Interviewer: The target is the gamma-glutamylcyclotransferase AIG2-like domain-containing protein from Alphaproteobacteria.

Target sequence: MYYFAYGTLLVEESMRSVCPSATNKGYMRLDGYEMAFGNCSKPGLAGCTLVPKTGAVTYGIQYELSEEDMAKLDNAAEVPDEQWVHMPITLVDKSGNEVPSSTYIIPGNPEKWAPTPKYVTPILKGLETCDFPAAYKDFLRELVDSAMKQSNPTTPG

Starting minibinder: GPVIPFDEDDPEIYEEVKELMDDFADENPVFAGVFYAFGNVKFLYELFRDEFQEFVRKKKEQQ

Designer: Every structure and every effect on binding here is computed, not measured.

Interviewer: Give a verdict on the first candidate, A32V+A37V: is predicted binding tighter, looser or the same?

Designer: Looser, by prediction. In the binder's second helix, Ala32 grazes target Pro122 and Ala37 rests against target Leu9. Branched valines may crowd these spots or suit the helix less, but the candidate cannot be placed reliably, and neither swap can be blamed alone. The starting design remains the template, the best so far on which each candidate is built.

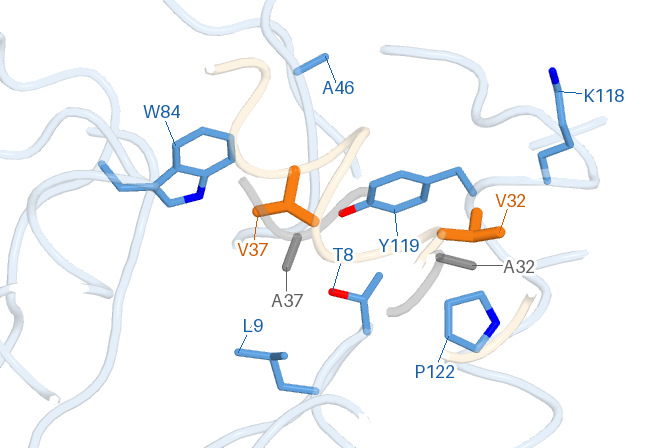
A32V+A37V near target Leu9 and Pro122, with old side chains gray, new ones orange and target residues blue. Here and below, any dashes link polar atoms that lie close in one sampled model; a bond that most other predictions lack is treated as absent in the text.

Interviewer: Good or bad for binding: G33P+V34I?

Designer: Neither, as modelled, so the template stays. In helix 2, Gly33 makes a backbone hydrogen bond to target Thr8. Proline trades it for packing against target Val11, Ser14 and Pro122, while binder Ala37 gains contact with that threonine. Ile34 meets target Ser14 and Val18 as valine does. The gains and losses may cancel.

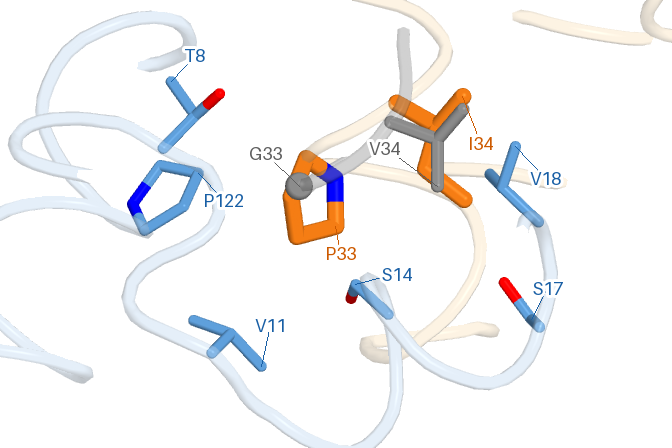
G33P+V34I with target Thr8, Val11, Ser14, Val18 and Pro122.

Interviewer: Is binding preserved, improved or reduced following Y36L?

Designer: Preserved in the prediction, and the swap is not adopted. Tyr36, in helix 2, lies against target Lys118 and Tyr119. Leucine keeps both and adds target Pro122, suggesting that a sizeable nonpolar side chain can serve here without an aromatic ring.

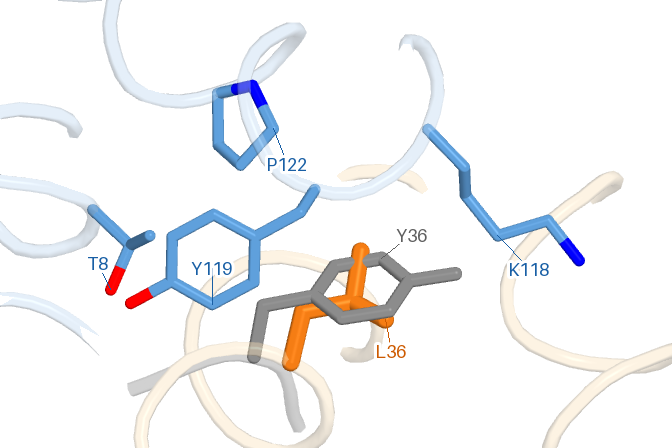
Y36L beside target Lys118, Tyr119 and Pro122.

Interviewer: Before I put K18N+V30A on the order sheet, does it hurt binding?

Designer: No, it is predicted to be essentially neutral. Lys18, in helix 1, has no lasting contact with the target. Val30, in helix 2, touches target Glu13 and makes a backbone hydrogen bond to target Ser14. Alanine could keep such a bond, but this candidate's placement is too uncertain to tell. The template stands.

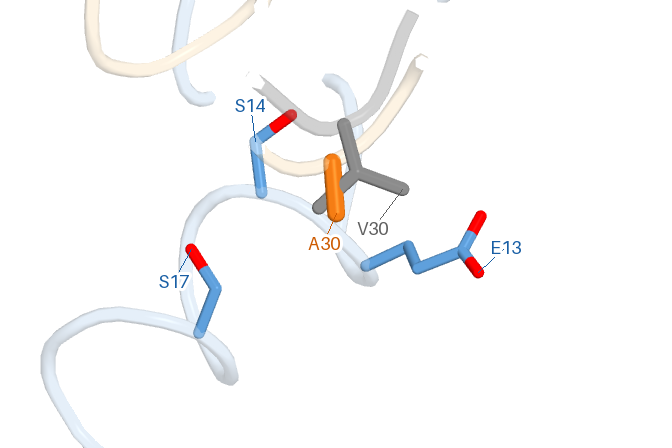
V30A near target Glu13, Ser14 and Ser17.

Interviewer: Would you expect D26E to bind less well than the template?

Designer: No, comparable binding is expected. Asp26, in helix 1, forms a salt bridge with target Lys118. Glutamate offers the same charge on a longer arm, though there is no dependable structure to show whether the bridge survives. Aspartate stays.

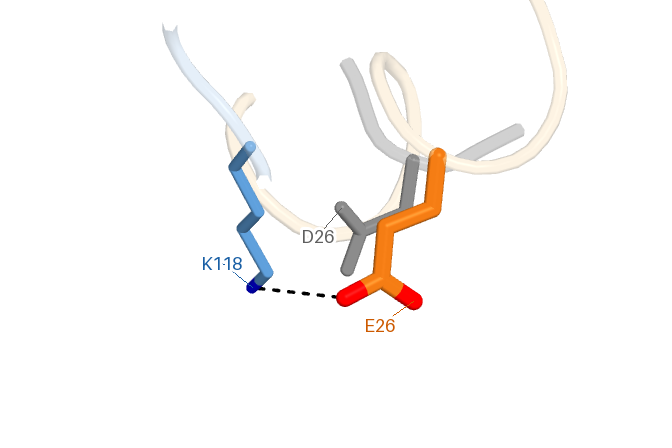
D26E beside target Lys118.

Interviewer: Tighter, looser or the same with D23N+P29G?

Designer: About the same, as computed, so neither swap is kept. Asp23 in helix 1 has no steady partner on the target, while Pro29 in helix 2 leans on target Lys125. Glycine removes that ring at no apparent net cost, and the uncertain binding geometry leaves the reason open.

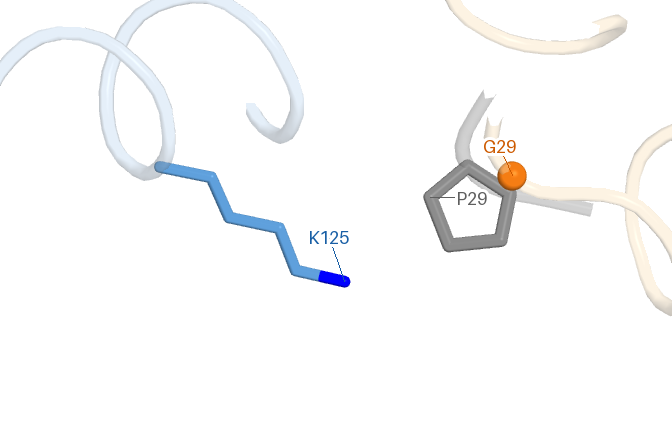
P29G beside target Lys125.

Interviewer: Is P29I good or bad for binding?

Designer: Good, the prediction says. Where proline reaches only target Lys125, isoleucine also contacts Thr121 and Pro122 on the same target helix. Its larger hydrocarbon side chain probably covers the nonpolar parts of that surface more fully than proline or glycine can. This candidate becomes the template.

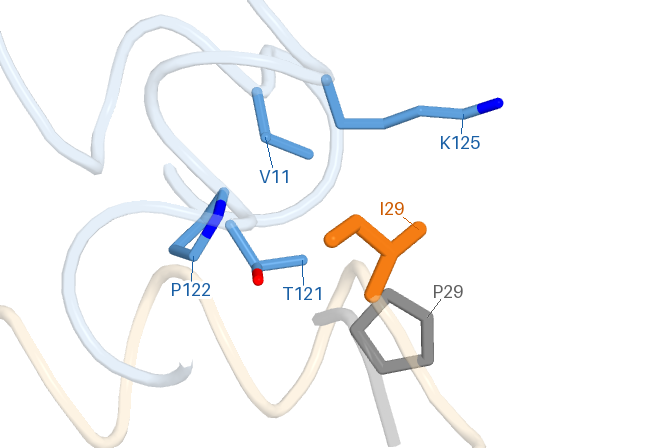
P29I with target Thr121, Pro122 and Lys125.

Interviewer: Does G1Q+D22K preserve, improve or reduce binding?

Designer: It greatly reduces predicted binding, and both swaps are dropped. Gly1, at the binder's tip, makes no steady target contact. Asp22, in helix 1, lies against target Lys118 and forms a salt bridge with it. Lysine would bring like charges together, so repulsion is plausible, but the swaps come as a pair and the candidate has no trustworthy placement.

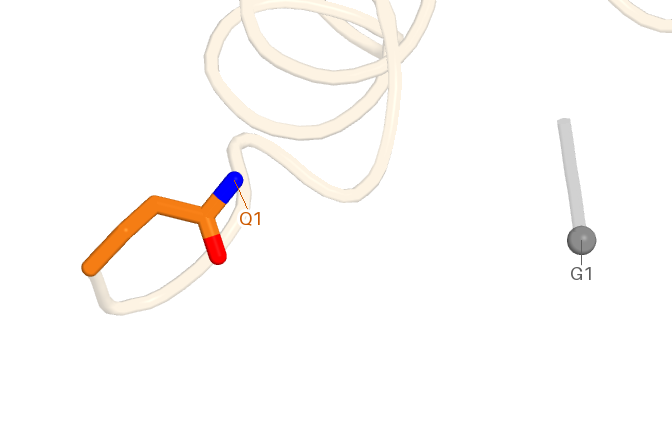
G1Q laid onto the template's pose, with no target residue close enough to draw.

Interviewer: If I order D22V, does binding suffer?

Designer: No, the swap is actually predicted to help, and it joins P29I in the template. Valine gives up the salt bridge but still touches target Lys118. A nonpolar group may suit that lysine's hydrocarbon stem and cost less to shield from water than aspartate, though the contacts alone don't explain the gain.

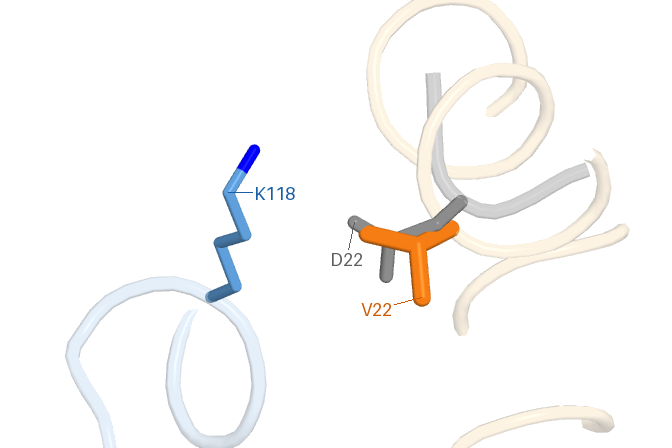
D22V beside target Lys118.

Interviewer: Is V22K expected to bind less well than the template?

Designer: Yes, much weaker binding is predicted, so Val22 stays. This time lysine is the only change, replacing the valine that rests on target Lys118. Where the candidate sits is unclear, but repulsion between positive charges would fit both candidates carrying Lys22.

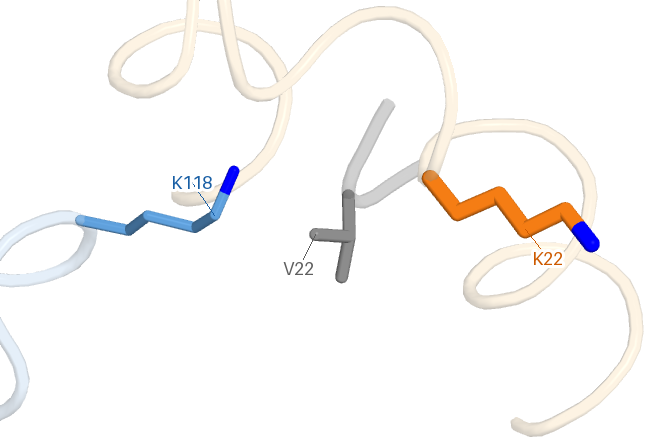
V22K laid onto the template's pose, beside target Lys118.

Interviewer: What is the verdict on V34I alone?

Designer: Looser, as modelled, and valine is retained. Both side chains touch target Ser14 and Val18, so the contacts offer no explanation. The extra carbon may fit awkwardly. If so, the neutral result for G33P+V34I could reflect compensation by the proline, or the different template.

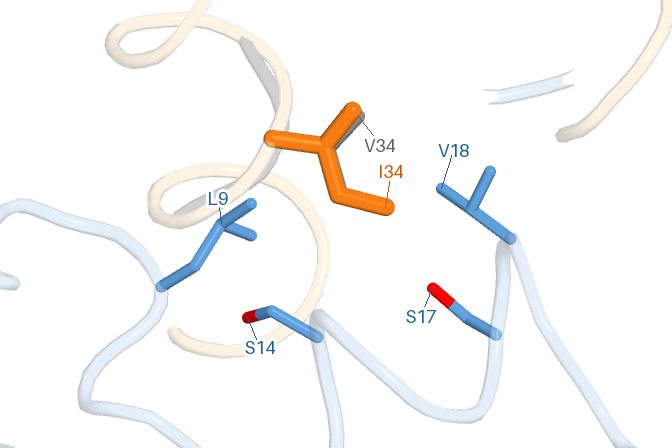
V34I with target Leu9, Ser14, Ser17 and Val18.

Interviewer: Good or bad: D23E?

Designer: Neither, by prediction. This helix 1 position makes no lasting target contact with either acid, and the charge is unchanged, so there is probably little for the target to sense. The template keeps Asp23.

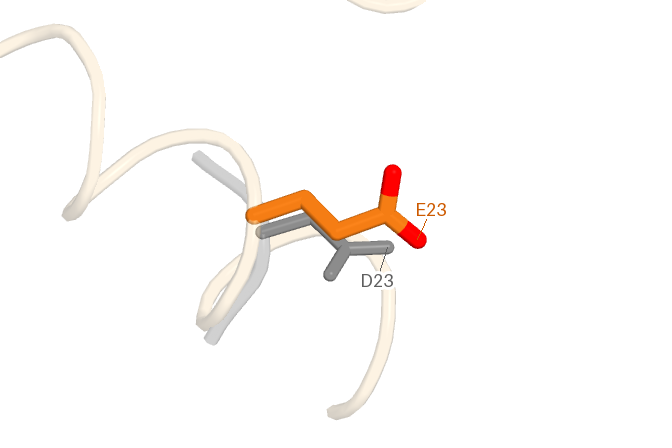
D23E, with no target residue near enough to show.

Interviewer: Is binding preserved, improved or reduced after Y36G?

Designer: Reduced, in the model. In this template, Tyr36 lies against target Lys118, Tyr119 and Pro122. Glycine keeps only the backbone hydrogen bond to target Tyr119, and new packing by binder Asp26 and Ala32 apparently cannot compensate. Since leucine is tolerated, the loss likely reflects missing bulk or a floppier helix. Tyrosine stays.

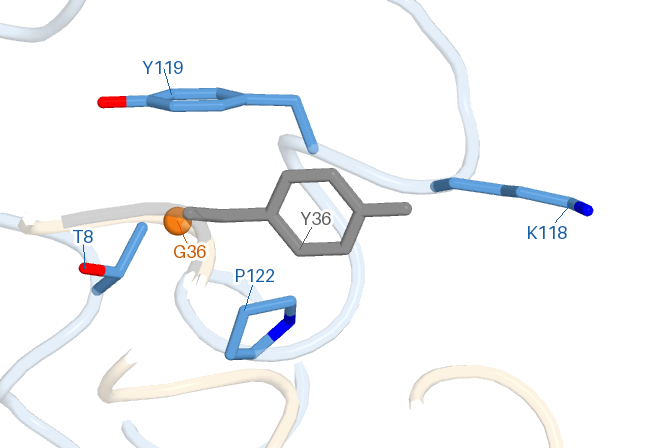
Y36G near target Lys118, Tyr119 and Pro122.

Interviewer: Before F43V+L44A goes on the order sheet, does it hurt binding?

Designer: No, it helps greatly in the prediction, and this becomes the template. Both swaps shrink side chains in helix 3. Phe43 touches target Val18 and Ala76, whereas valine keeps only the latter, and position 44 has no steady target contact either way.

Elsewhere, binder Asp26, Ala32 and Phe48 gain packing against target Lys118, Pro122 and Ser17 respectively, while binder Phe38 loses target Leu9. Less bulk may let the whole binder settle differently, but neither swap can take the credit alone.

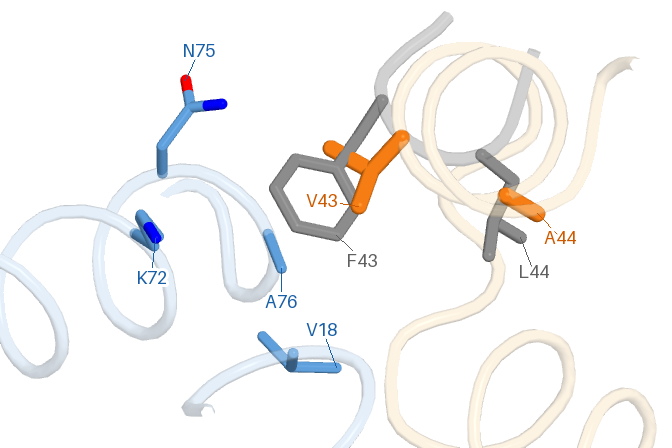
F43V+L44A near target Val18, Asn75 and Ala76.

Interviewer: Should I expect F38L to bind less well than the template?

Designer: Yes, far weaker binding is predicted. From the loop after helix 2, Phe38 reaches a largely hydrophobic pocket of target Leu73, Ala76, Ala77, Trp84 and Tyr104. Leucine touches only Ala76 there. Binder Asn40 also loses its hydrogen bonds to the target backbone, and binder Asp26 its packing against target Lys118. The broad, flat ring seems both to fill the pocket and to position the loop, and it is kept.

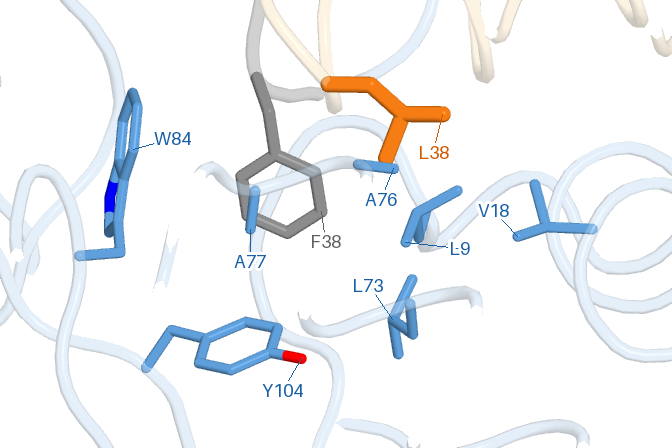
F38L among target Leu73, Ala76, Ala77, Trp84 and Tyr104.

Interviewer: Your verdict on D26V+A37Y: tighter, looser or the same?

Designer: Much looser, as computed, so the template holds. Val26 still touches target Lys118 but cannot form the salt bridge. Tyr37 keeps alanine's contacts with target Thr8 and Leu9 and adds a hydrogen bond to target Tyr3. Yet binder Tyr36 loses target Pro122, and binder Asn40 loses its bonds to the target backbone. The large ring may push its neighbours away, though its effect cannot be separated from the lost charge.

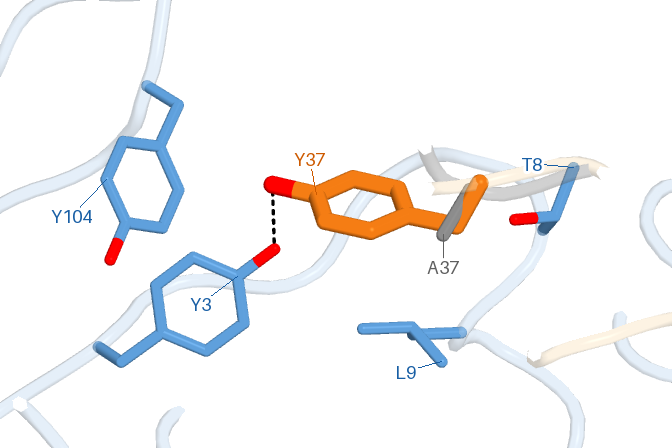
A37Y with target Tyr3, Thr8, Leu9 and Tyr104.

Interviewer: Is V30Y+N40M good or bad for binding?

Designer: Bad, according to the prediction, and neither swap is carried forward. Tyr30 keeps valine's contacts and adds target Val11. In the binder's loop, Asn40 hydrogen-bonds to the backbone of target Asn75 and Ala76, while methionine only rests against target Val18 and Ala76. Helix 3 changes too: Val43 and Phe48 lose their contacts as Leu47 picks up target Ser17. Losing the amide's bonds is a plausible cause, but it is not isolated.

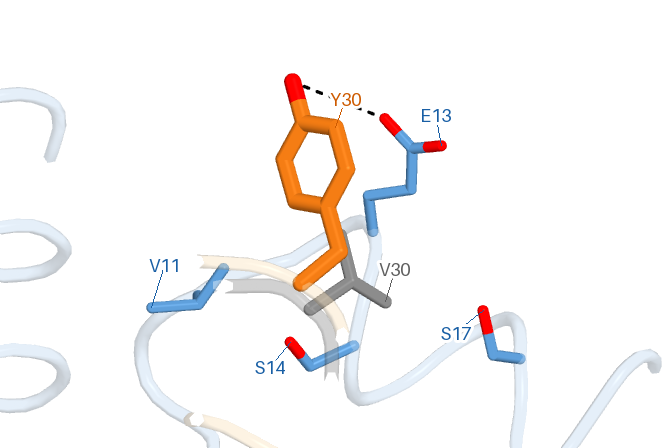
V30Y near target Val11, Glu13 and Ser14.

Interviewer: Following A37Y+L47A, is binding preserved, improved or reduced?

Designer: Sharply reduced, as modelled, leaving the template unchanged. Tyr37 again bonds to target Tyr3 and now also reaches target Leu73 and Ala76, but binder Asp26 and Tyr36 lose packing against target Lys118 and Pro122 respectively. In helix 3, Leu47 sits against target Val18, which alanine only brushes. Crowding at position 37 would fit every candidate that enlarges it, though each carries a second swap, and here the lost leucine may matter too.

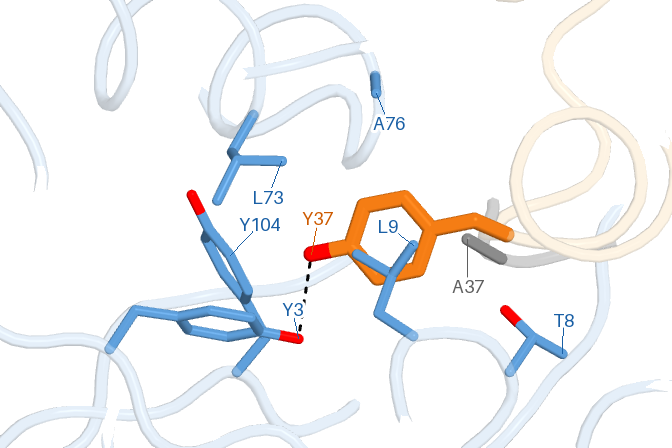
A37Y with target Tyr3, Leu9, Leu73 and Ala76.

Interviewer: Which design comes out best overall?

Designer: The one carrying D22V+P29I+F43V+L44A. It is predicted to bind far better than the start, and its interface is modelled with confidence.

Final sequence: GPVIPFDEDDPEIYEEVKELMVDFADENIVFAGVFYAFGNVKVAYELFRDEFQEFVRKKKEQQ

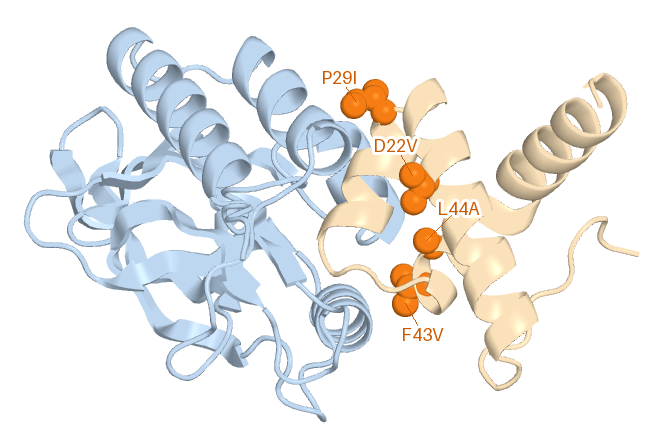
The whole final complex, with the target pale blue, the binder pale orange and the side chains of D22V+P29I+F43V+L44A as orange spheres.

Interviewer: So what does this target want from a binder?

Designer: The predictions favor phenylalanine at binder position 38, in the pocket around target Leu73, Trp84 and Tyr104. Along the target helix from Lys118 to Lys125, they favor nonpolar packing from the binder: valine at 22, isoleucine at 29 and a substantial side chain at 36, such as tyrosine or leucine. Facing target Ser14 and Val18, valine suits position 34.

With less certainty, because the evidence comes from paired swaps, they favor small residues at binder positions 32 and 37, an acid at 26, a hydrogen-bonding asparagine at 40, leucine at 47, and valine with alanine at 43 and 44.

They argue against lysine at 22, glycine at 36, leucine at 38 and, probably, extra bulk at 34 or 37. New contacts are no guarantee of better predicted binding, especially when existing packing or hydrogen bonds are lost along the way.